# Fitting an antibody to a bacterial DUF4926 protein

A tyrosine sits on a strand of the target, a bacterial DUF4926 domain-containing protein. The site it belongs to mixes glutamates with small hydrophobic side chains, and takes in a short helical stretch carrying a glutamate and a histidine. Our binder for this surface is an antibody Fv.

Target sequence: MREHEPVVILADRREHGLQKGDIGAVVHVYGDGEAYEVEFVSGNGQTVAVLTLAASEIRSLAKTEILHVRELASA

Starting Fv: VH: QVQLQQWGAGLLKPSETLSLTCAVYGGEDSYALMSWIRQPPGKGLEWIGEISVNGSPNYNPSLKSRVTMSVDTSKNQFSLKVSSVTAADTAVYFCARHDHRKPTDIVWGKGTTVTVSS VL: QSVLTQPPSASGTPGQRVSISCSGSSSDDGEPVVWWYQQLPGTAPKLLIFPGNTRPSGVPDRFSGSKSGTSASLAISGLRSEDEADYYCAALYFKTHTTVFGTGTKVTVL

The two are predicted to dock like this:
């Protein structure tokens, strides 16, 4: 996965308001893809979280996938 | 150029609460990650935890029950509290800030010496 | 994953190569990312080697890192007197999302 690439988080991170299937963008790549900094943004452009995630905690979007939205829970 | 300024009480009695603040000057705060690290006199570094402006903190499991980190985004200030201190909490406490987009650009505070007396 | 063990000291004469090991005790949490800090006396640590064994801008190329499984190593080639410092590895463990510092190594230049 490369910088600016959209990725899907593979598990819930409820402490950060995130659920499995949420889509983020890579903002930094560590080494040869050992880990990533991933930003998750709400529909109004506000950053929900930026997380350091292992390669195994995310995946790329498939070209055959249709994107869906998830409404954030009130804090 | 990002700069950090640290402050807080330097001398505590056992059972008191350590409270330190780290203010960030310059740089964008939306991608900031603040780490807190301590170093007892003559000893090695110990990671206390980290907090980003947008999320919950991650704490060292051995300290988690006594540690609280918070951020005031309006003031660009990061806070550390350690409750129920003992002599084992005597150390120099550092804040270290980096940007999630450029994590090699780490800026360290100068450190705050905290002494827990009897 | 609670302990990263380093030798307490290492030494060499100017021009020699010094290596510092950093050993973890478990792989059950997956392989961590590892980086290295240099700490000169009386100062805050300075980033020396970034994950992927890359050097940040301004770090001399005589510093290099390597990693295999739960072990990592820092090498200092062409040792200089200004390299006399404490060196720490650090690891991020993703299952717990925690960072652990190594026990530290004092490098002495003879």

Every structure and binding outcome here is a computed prediction, and nothing has been measured. Binder residues carry H: for the heavy chain or L: for the light chain, and unprefixed residues belong to the target. Numbering runs sequentially along each chain. Each variant is built on and compared with the reference, the best design so far.

## 1. H:H100R

Is H:H100R something I'd regret ordering?

Result: No, it improves predicted binding.

This CDR-H3 histidine hydrogen-bonds to E37 and rests against V50. Arginine still touches both, but forms a salt bridge with E37, reaches L51, and hydrogen-bonds to T52 and the V50 backbone. Its length and positive, donor-rich tip likely suit this cluster of acceptors. The substitution joins the reference.

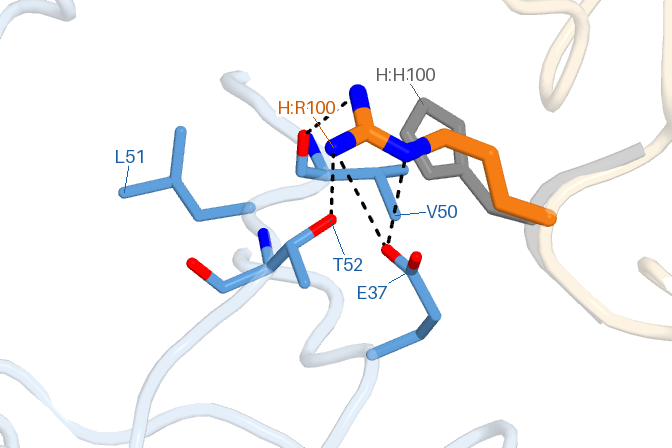
H:H100R, with the old side chain in gray, the new one in orange, and target residues E37, V50, L51 and T52 in blue. The close-ups each come from a single predicted structure, whose polar contacts are dashed; only those that persist from model to model count as bonds in the text.

## 2. H:Y31K and L:H97D

Do H:Y31K and L:H97D affect binding?

Result: They seem to: modelled binding weakens.

In CDR-L3, aspartate gains a salt bridge with R13 and a hydrogen bond to H16. In CDR-H1, however, lysine only grazes E39 and T47, whereas tyrosine hydrogen-bonds to E39 and lies against V50. Losing the ring may outweigh the new charge pair, though the two effects aren't separated.

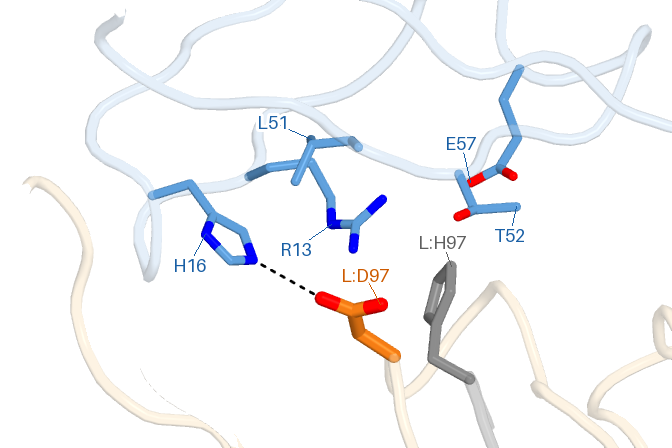
L:H97D with target residues R13 and H16.

## 3. L:F94K

Suppose someone swaps in L:F94K. Is that an upgrade?

Result: No, a predicted downgrade.

The CDR-L3 phenylalanine covers A35, T52, L53 and A54. Lysine keeps only A54 and meets E57 without a salt bridge. This uncharged patch probably prefers a nonpolar partner.

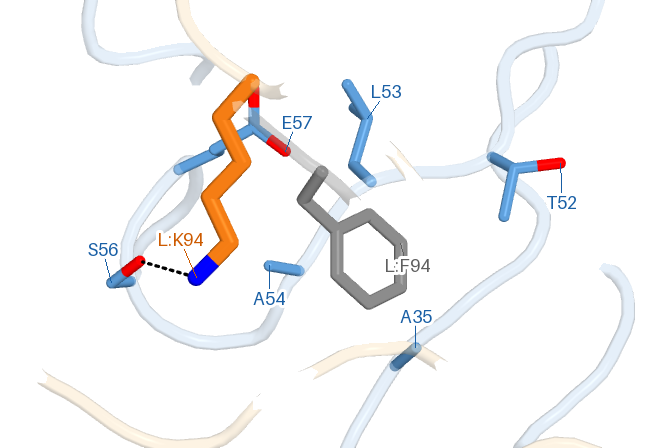
L:F94K with target residues A35, T52, L53, A54 and E57.

## 4. H:S52D and L:P51N

Would I regret ordering H:S52D with L:P51N?

Result: No, computed binding improves.

In CDR-L2, asparagine keeps proline's contact with Y30 and adds a hydrogen bond to the G31 backbone, while L:K67 gains a salt bridge with D32. In CDR-H2, serine has no steady contact and aspartate only brushes H16. The light chain shows more change, but either substitution could contribute. Both carry forward.

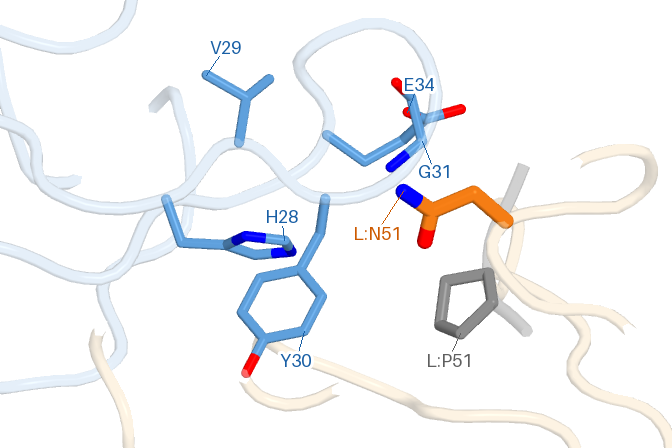
L:P51N with target residues Y30 and G31.

## 5. H:S56V

Does H:S56V change how well the Fv binds?

Result: Apparently so: predicted binding improves.

This CDR-H2 position trades a hydrogen bond to H16 for packing against both E15 and H16. Nearby, H:N54 gains a hydrogen bond to the V48 backbone. Covering the helix may be worth more than a polar contact that water can replace. Valine enters the reference.

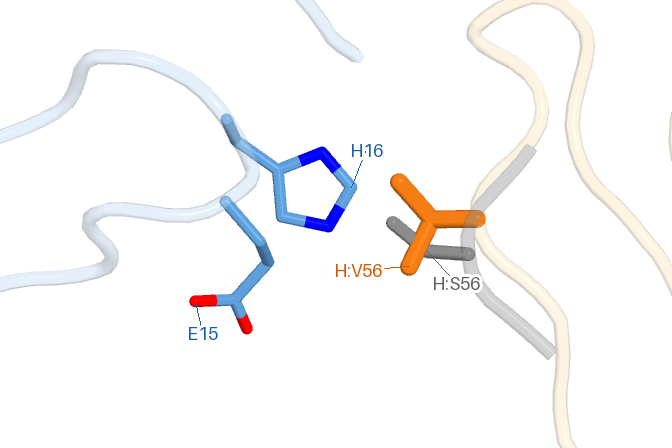
H:S56V with target residues E15 and H16.

## 6. H:V56T and H:P103Y

Would H:V56T plus H:P103Y be an upgrade?

Result: No, a large predicted downgrade.

Threonine resembles valine in shape, yet loses E15 and scarcely reaches H16. In CDR-H3, tyrosine keeps proline's contacts with H28 and Y30 and adds hydrogen bonds to Y30 and E37. Meanwhile, L:V33 leaves E34 and the L:K67 salt bridge disappears. The new bonds apparently cannot offset the losses.

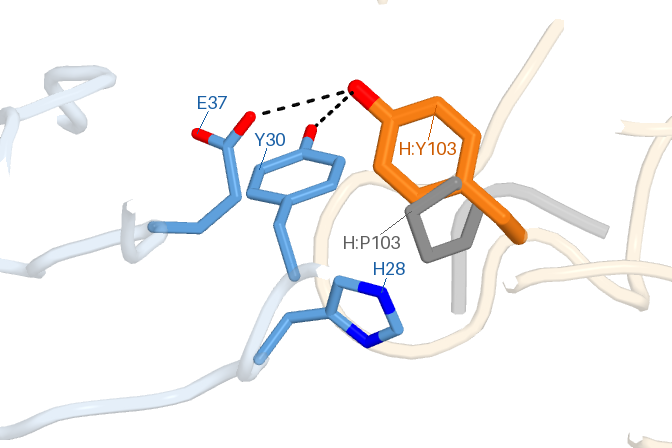
H:P103Y with target residues H28, Y30 and E37.

## 7. H:R100W and L:V33Q

Is H:R100W with L:V33Q an order I'd regret?

Result: Probably; predicted binding gets much worse.

The Fv can't be placed reliably on the target, so its new contacts are unknown. Tryptophan cannot reproduce arginine's salt bridge with E37, a plausible cause. The CDR-L1 substitution, which replaces a valine touching E34, may also matter.

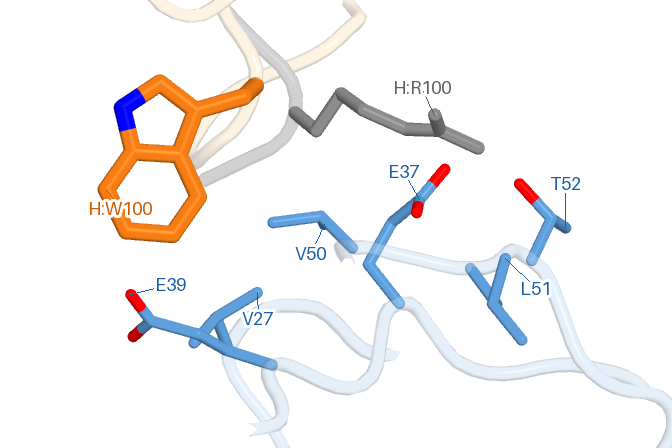
H:R100W with target residues E37, V50 and T52.

## 8. H:P103Q

Does H:P103Q affect binding?

Result: It seems to: computed binding weakens.

Glutamine still touches H28 and Y30 and adds a hydrogen bond to Y30, but light-chain contacts with G31, D32 and E34 drop away. Proline's compact, rigid ring may help both chains sit well against the target.

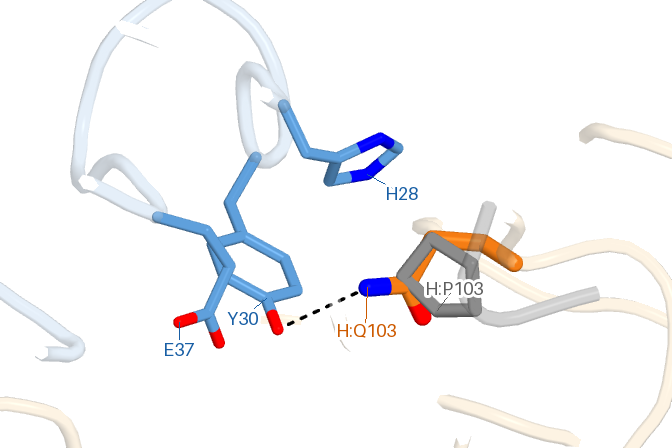
H:P103Q with target residues H28, Y30 and E37.

## 9. H:R100K and L:F94L

Suppose H:R100K and L:F94L go in together. Is that an upgrade?

Result: No, a modelled downgrade.

Lysine preserves the E37 salt bridge and the bond to the V50 backbone, but lacks arginine's bond to T52. Leucine keeps A35 and picks up A54 while losing Y30 and T52. Both substitutions let go of T52, so either could be responsible.

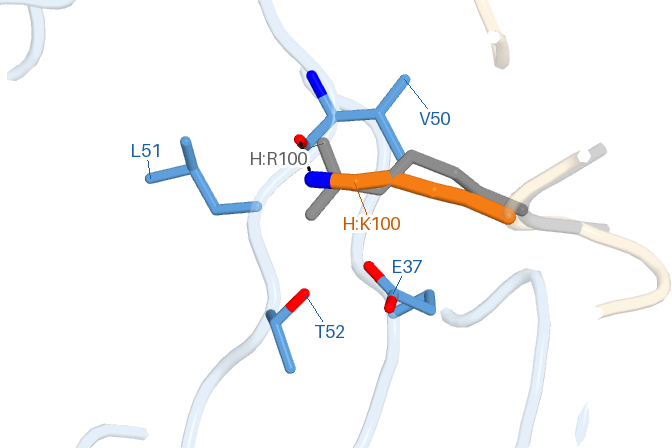
H:R100K with target residues E37, V50 and T52.

## 10. H:R101Y and H:P103W

Would I regret ordering H:R101Y with H:P103W?

Result: Probably; binding is predicted to fall sharply.

Arginine rests on V27, while its replacement finds no steady partner. Tryptophan holds H28 but loses Y30, and the light chain loses packing on G31 and E34. Two new aromatic side chains may be too much for this stretch of CDR-H3.

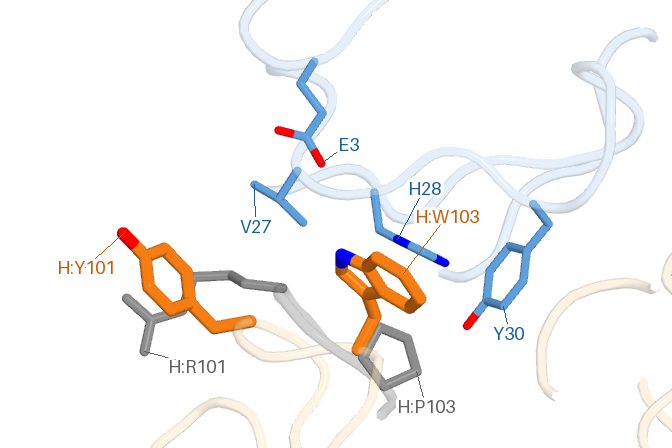
H:R101Y and H:P103W with target residues V27, H28 and Y30.

## 11. L:F94Q and L:H97Q

Do L:F94Q and L:H97Q make a difference?

Result: They seem to: modelled binding weakens greatly.

L:Q94 touches T52 and L53 but gives up phenylalanine's contacts with Y30 and A35. L:Q97 turns histidine's glancing contacts into a hydrogen bond to the T52 backbone. The outcome fits a nonpolar preference at L:94, although this pair doesn't isolate it.

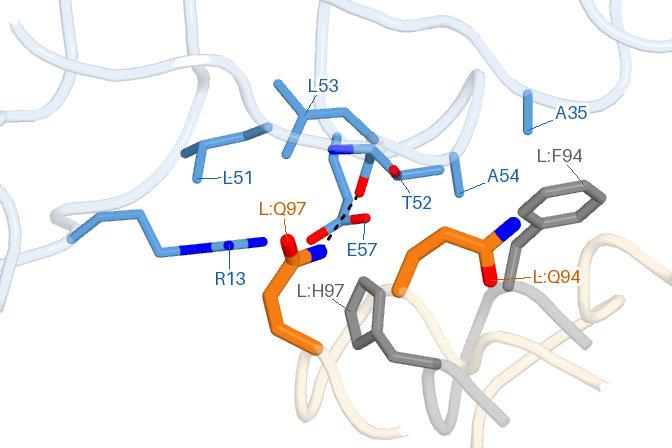
L:F94Q and L:H97Q with target residues R13, A35, T52 and L53.

## 12. H:P103N

Would swapping in H:P103N be an upgrade?

Result: No, a predicted downgrade.

Asparagine hydrogen-bonds to H28 and Y30 but lacks proline's packing against Y30. H:R100 also loses its bond to T52, suggesting that replacing proline disturbs other parts of the loop.

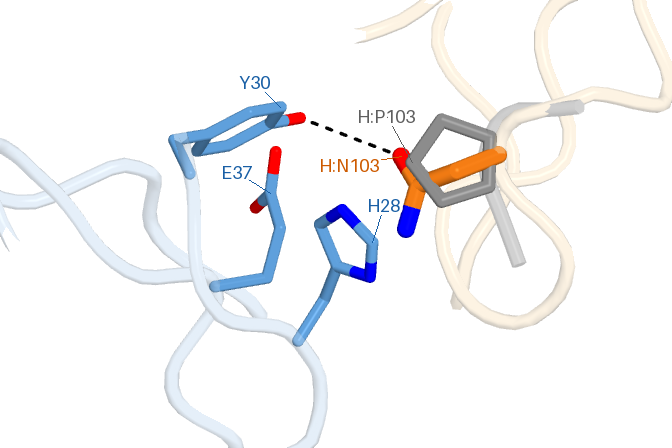
H:P103N with target residues H28, Y30 and E37.

## 13. H:P103L

Is H:P103L something I'd regret ordering?

Result: Probably; computed binding gets much worse.

Leucine touches H28 and Y30 just as proline does, though light-chain packing on G31 and E34 is lost. The contacts don't explain so large a drop. Proline's shape or backbone restraint may matter more than hydrophobicity.

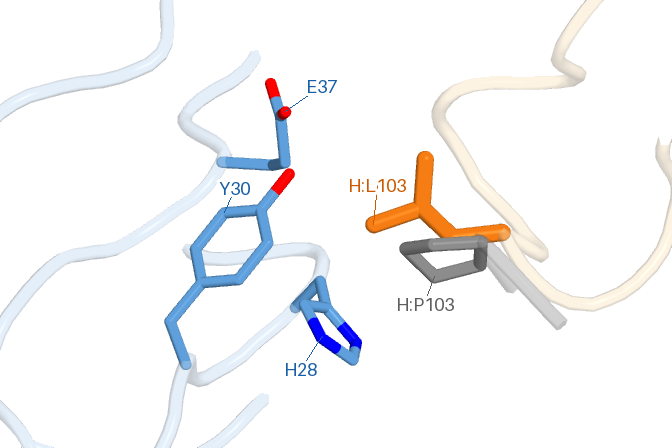
H:P103L with target residues H28, Y30 and E37.

## 14. H:D52T and H:V56N

Do H:D52T and H:V56N affect binding?

Result: They appear to: predicted binding weakens a great deal.

Threonine loses aspartate's faint contact with H16. Asparagine only skims H16, where valine covers it and E15, and H:N54 loses its bond to V48. Together, the substitutions seem to loosen the hold of CDR-H2.

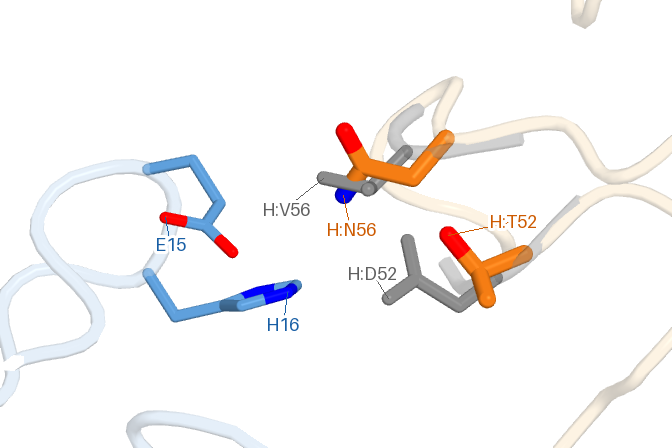
H:D52T and H:V56N with target residues E15 and H16.

## 15. L:N51L

Suppose someone swaps in L:N51L. Is that an upgrade?

Result: No, a computed downgrade.

Leucine's side chain cannot hydrogen-bond to the G31 backbone. It hardly reaches that residue and loses Y30 as well. A small polar side chain probably suits this exposed backbone better.

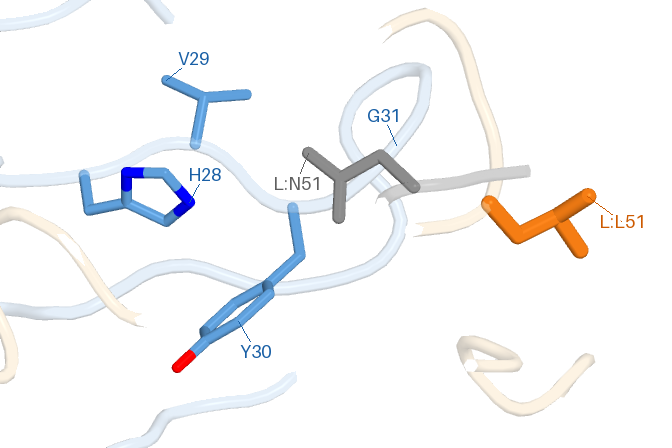
L:N51L with target residues Y30 and G31.

## 16. H:D52G and H:R100Y

Would I regret ordering H:D52G with H:R100Y?

Result: Probably; predicted binding is far worse.

No trustworthy arrangement of the complex emerges, so there are no new contacts to read. Tyrosine removes the positive charge facing E37, a likely cost. Glycine removes the side chain near H16 and may also make CDR-H2 more flexible.

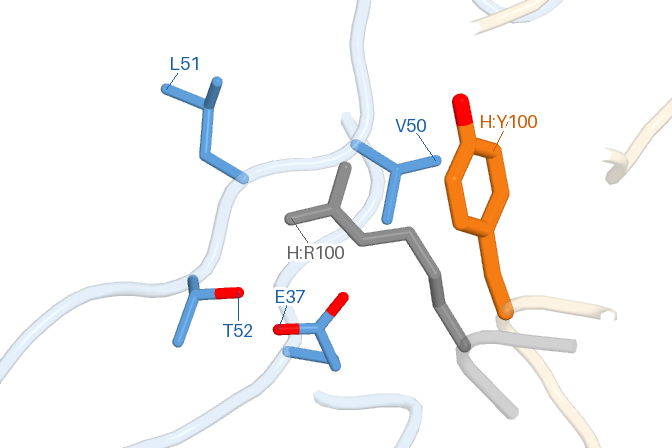
H:R100Y with target residues E37, V50, L51 and T52.

## 17. L:N51D and L:F94V

Do L:N51D and L:F94V change how well the Fv binds?

Result: They seem to: modelled binding improves.

Aspartate retains the Y30 contact and a hydrogen bond to the G31 backbone. Valine keeps A35 and T52 and trades Y30 for L53 and A54, while L:F50 picks up Y30. A compact hydrophobe may fit these strands well, but the gain belongs to the pair. It comes despite lost contacts with D32 and E34, so those losses alone are unlikely to explain earlier setbacks. Both substitutions carry forward.

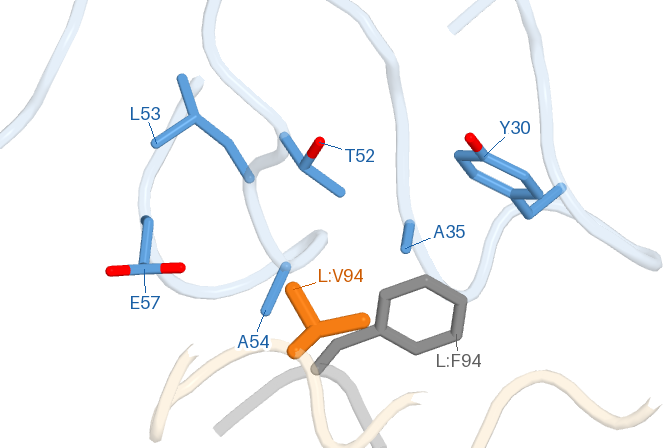
L:F94V with target residues A35, T52, L53 and A54.

## 18. H:D52M

Would H:D52M be an upgrade?

Result: No, a large predicted downgrade.

Methionine makes fuller contact with H16 than aspartate does, and H:R101 gains a salt bridge with E39. However, H:Y31 loses both its hydrogen bond and its packing with E39, and H:N54 switches from the V48 backbone to H16. The longer side chain may push its neighbours out of better positions.

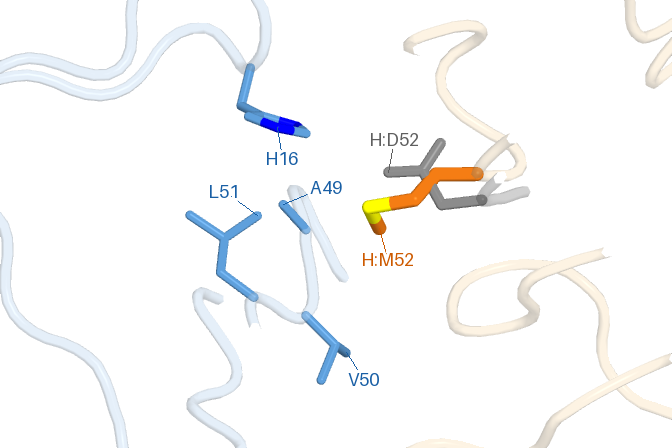
H:D52M with target residues H16, A49, V50 and L51.

## The final design

The best design is variant 17, which differs from the start by H:S52D, H:S56V, H:H100R, L:P51D and L:F94V. It is predicted to bind far better than the starting Fv, with moderate confidence in the modelled interface.

Final Fv: VH: QVQLQQWGAGLLKPSETLSLTCAVYGGEDSYALMSWIRQPPGKGLEWIGEIDVNGVPNYNPSLKSRVTMSVDTSKNQFSLKVSSVTAADTAVYFCARHDRRKPTDIVWGKGTTVTVSS VL: QSVLTQPPSASGTPGQRVSISCSGSSSDDGEPVVWWYQQLPGTAPKLLIFDGNTRPSGVPDRFSGSKSGTSASLAISGLRSEDEADYYCAALYVKTHTTVFGTGTKVTVL

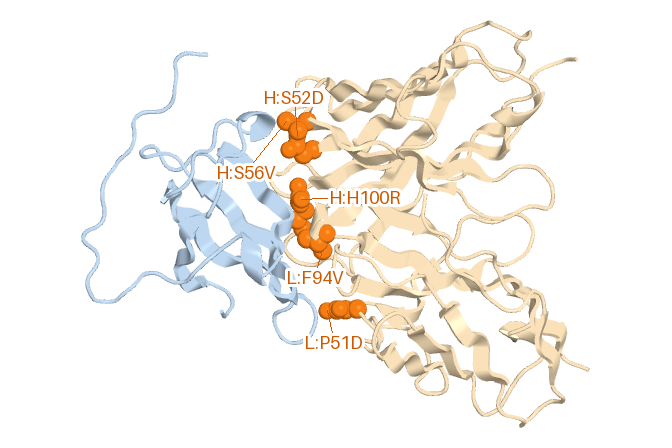
The final complex, with the target in pale blue, the binder in pale orange, and side chains that differ from the start as orange spheres.

## What this target wants

The predictions favor arginine at H:100, where one side chain pairs with E37 and hydrogen-bonds to T52 and the V50 backbone. They also favor proline at H:103, against H28 and Y30. The best design keeps tyrosine at H:31, engaging E39 and V50.

Around these positions, the predictions lean toward small side chains: valine at H:56 against E15 and H16, and a nonpolar residue such as valine at L:94 over A35, T52, L53 and A54. At L:51, asparagine or aspartate can bond to the G31 backbone.

They argue against lysine at L:94, leucine at L:51, methionine at H:52 and every replacement tried for H:P103. Aromatics at H:100 and polar replacements for H:V56 also look unfavorable, although those variants all carry a second substitution. On this surface, a new hydrogen bond or salt bridge often fails to improve predicted binding when existing packing or loop shape is disturbed along the way.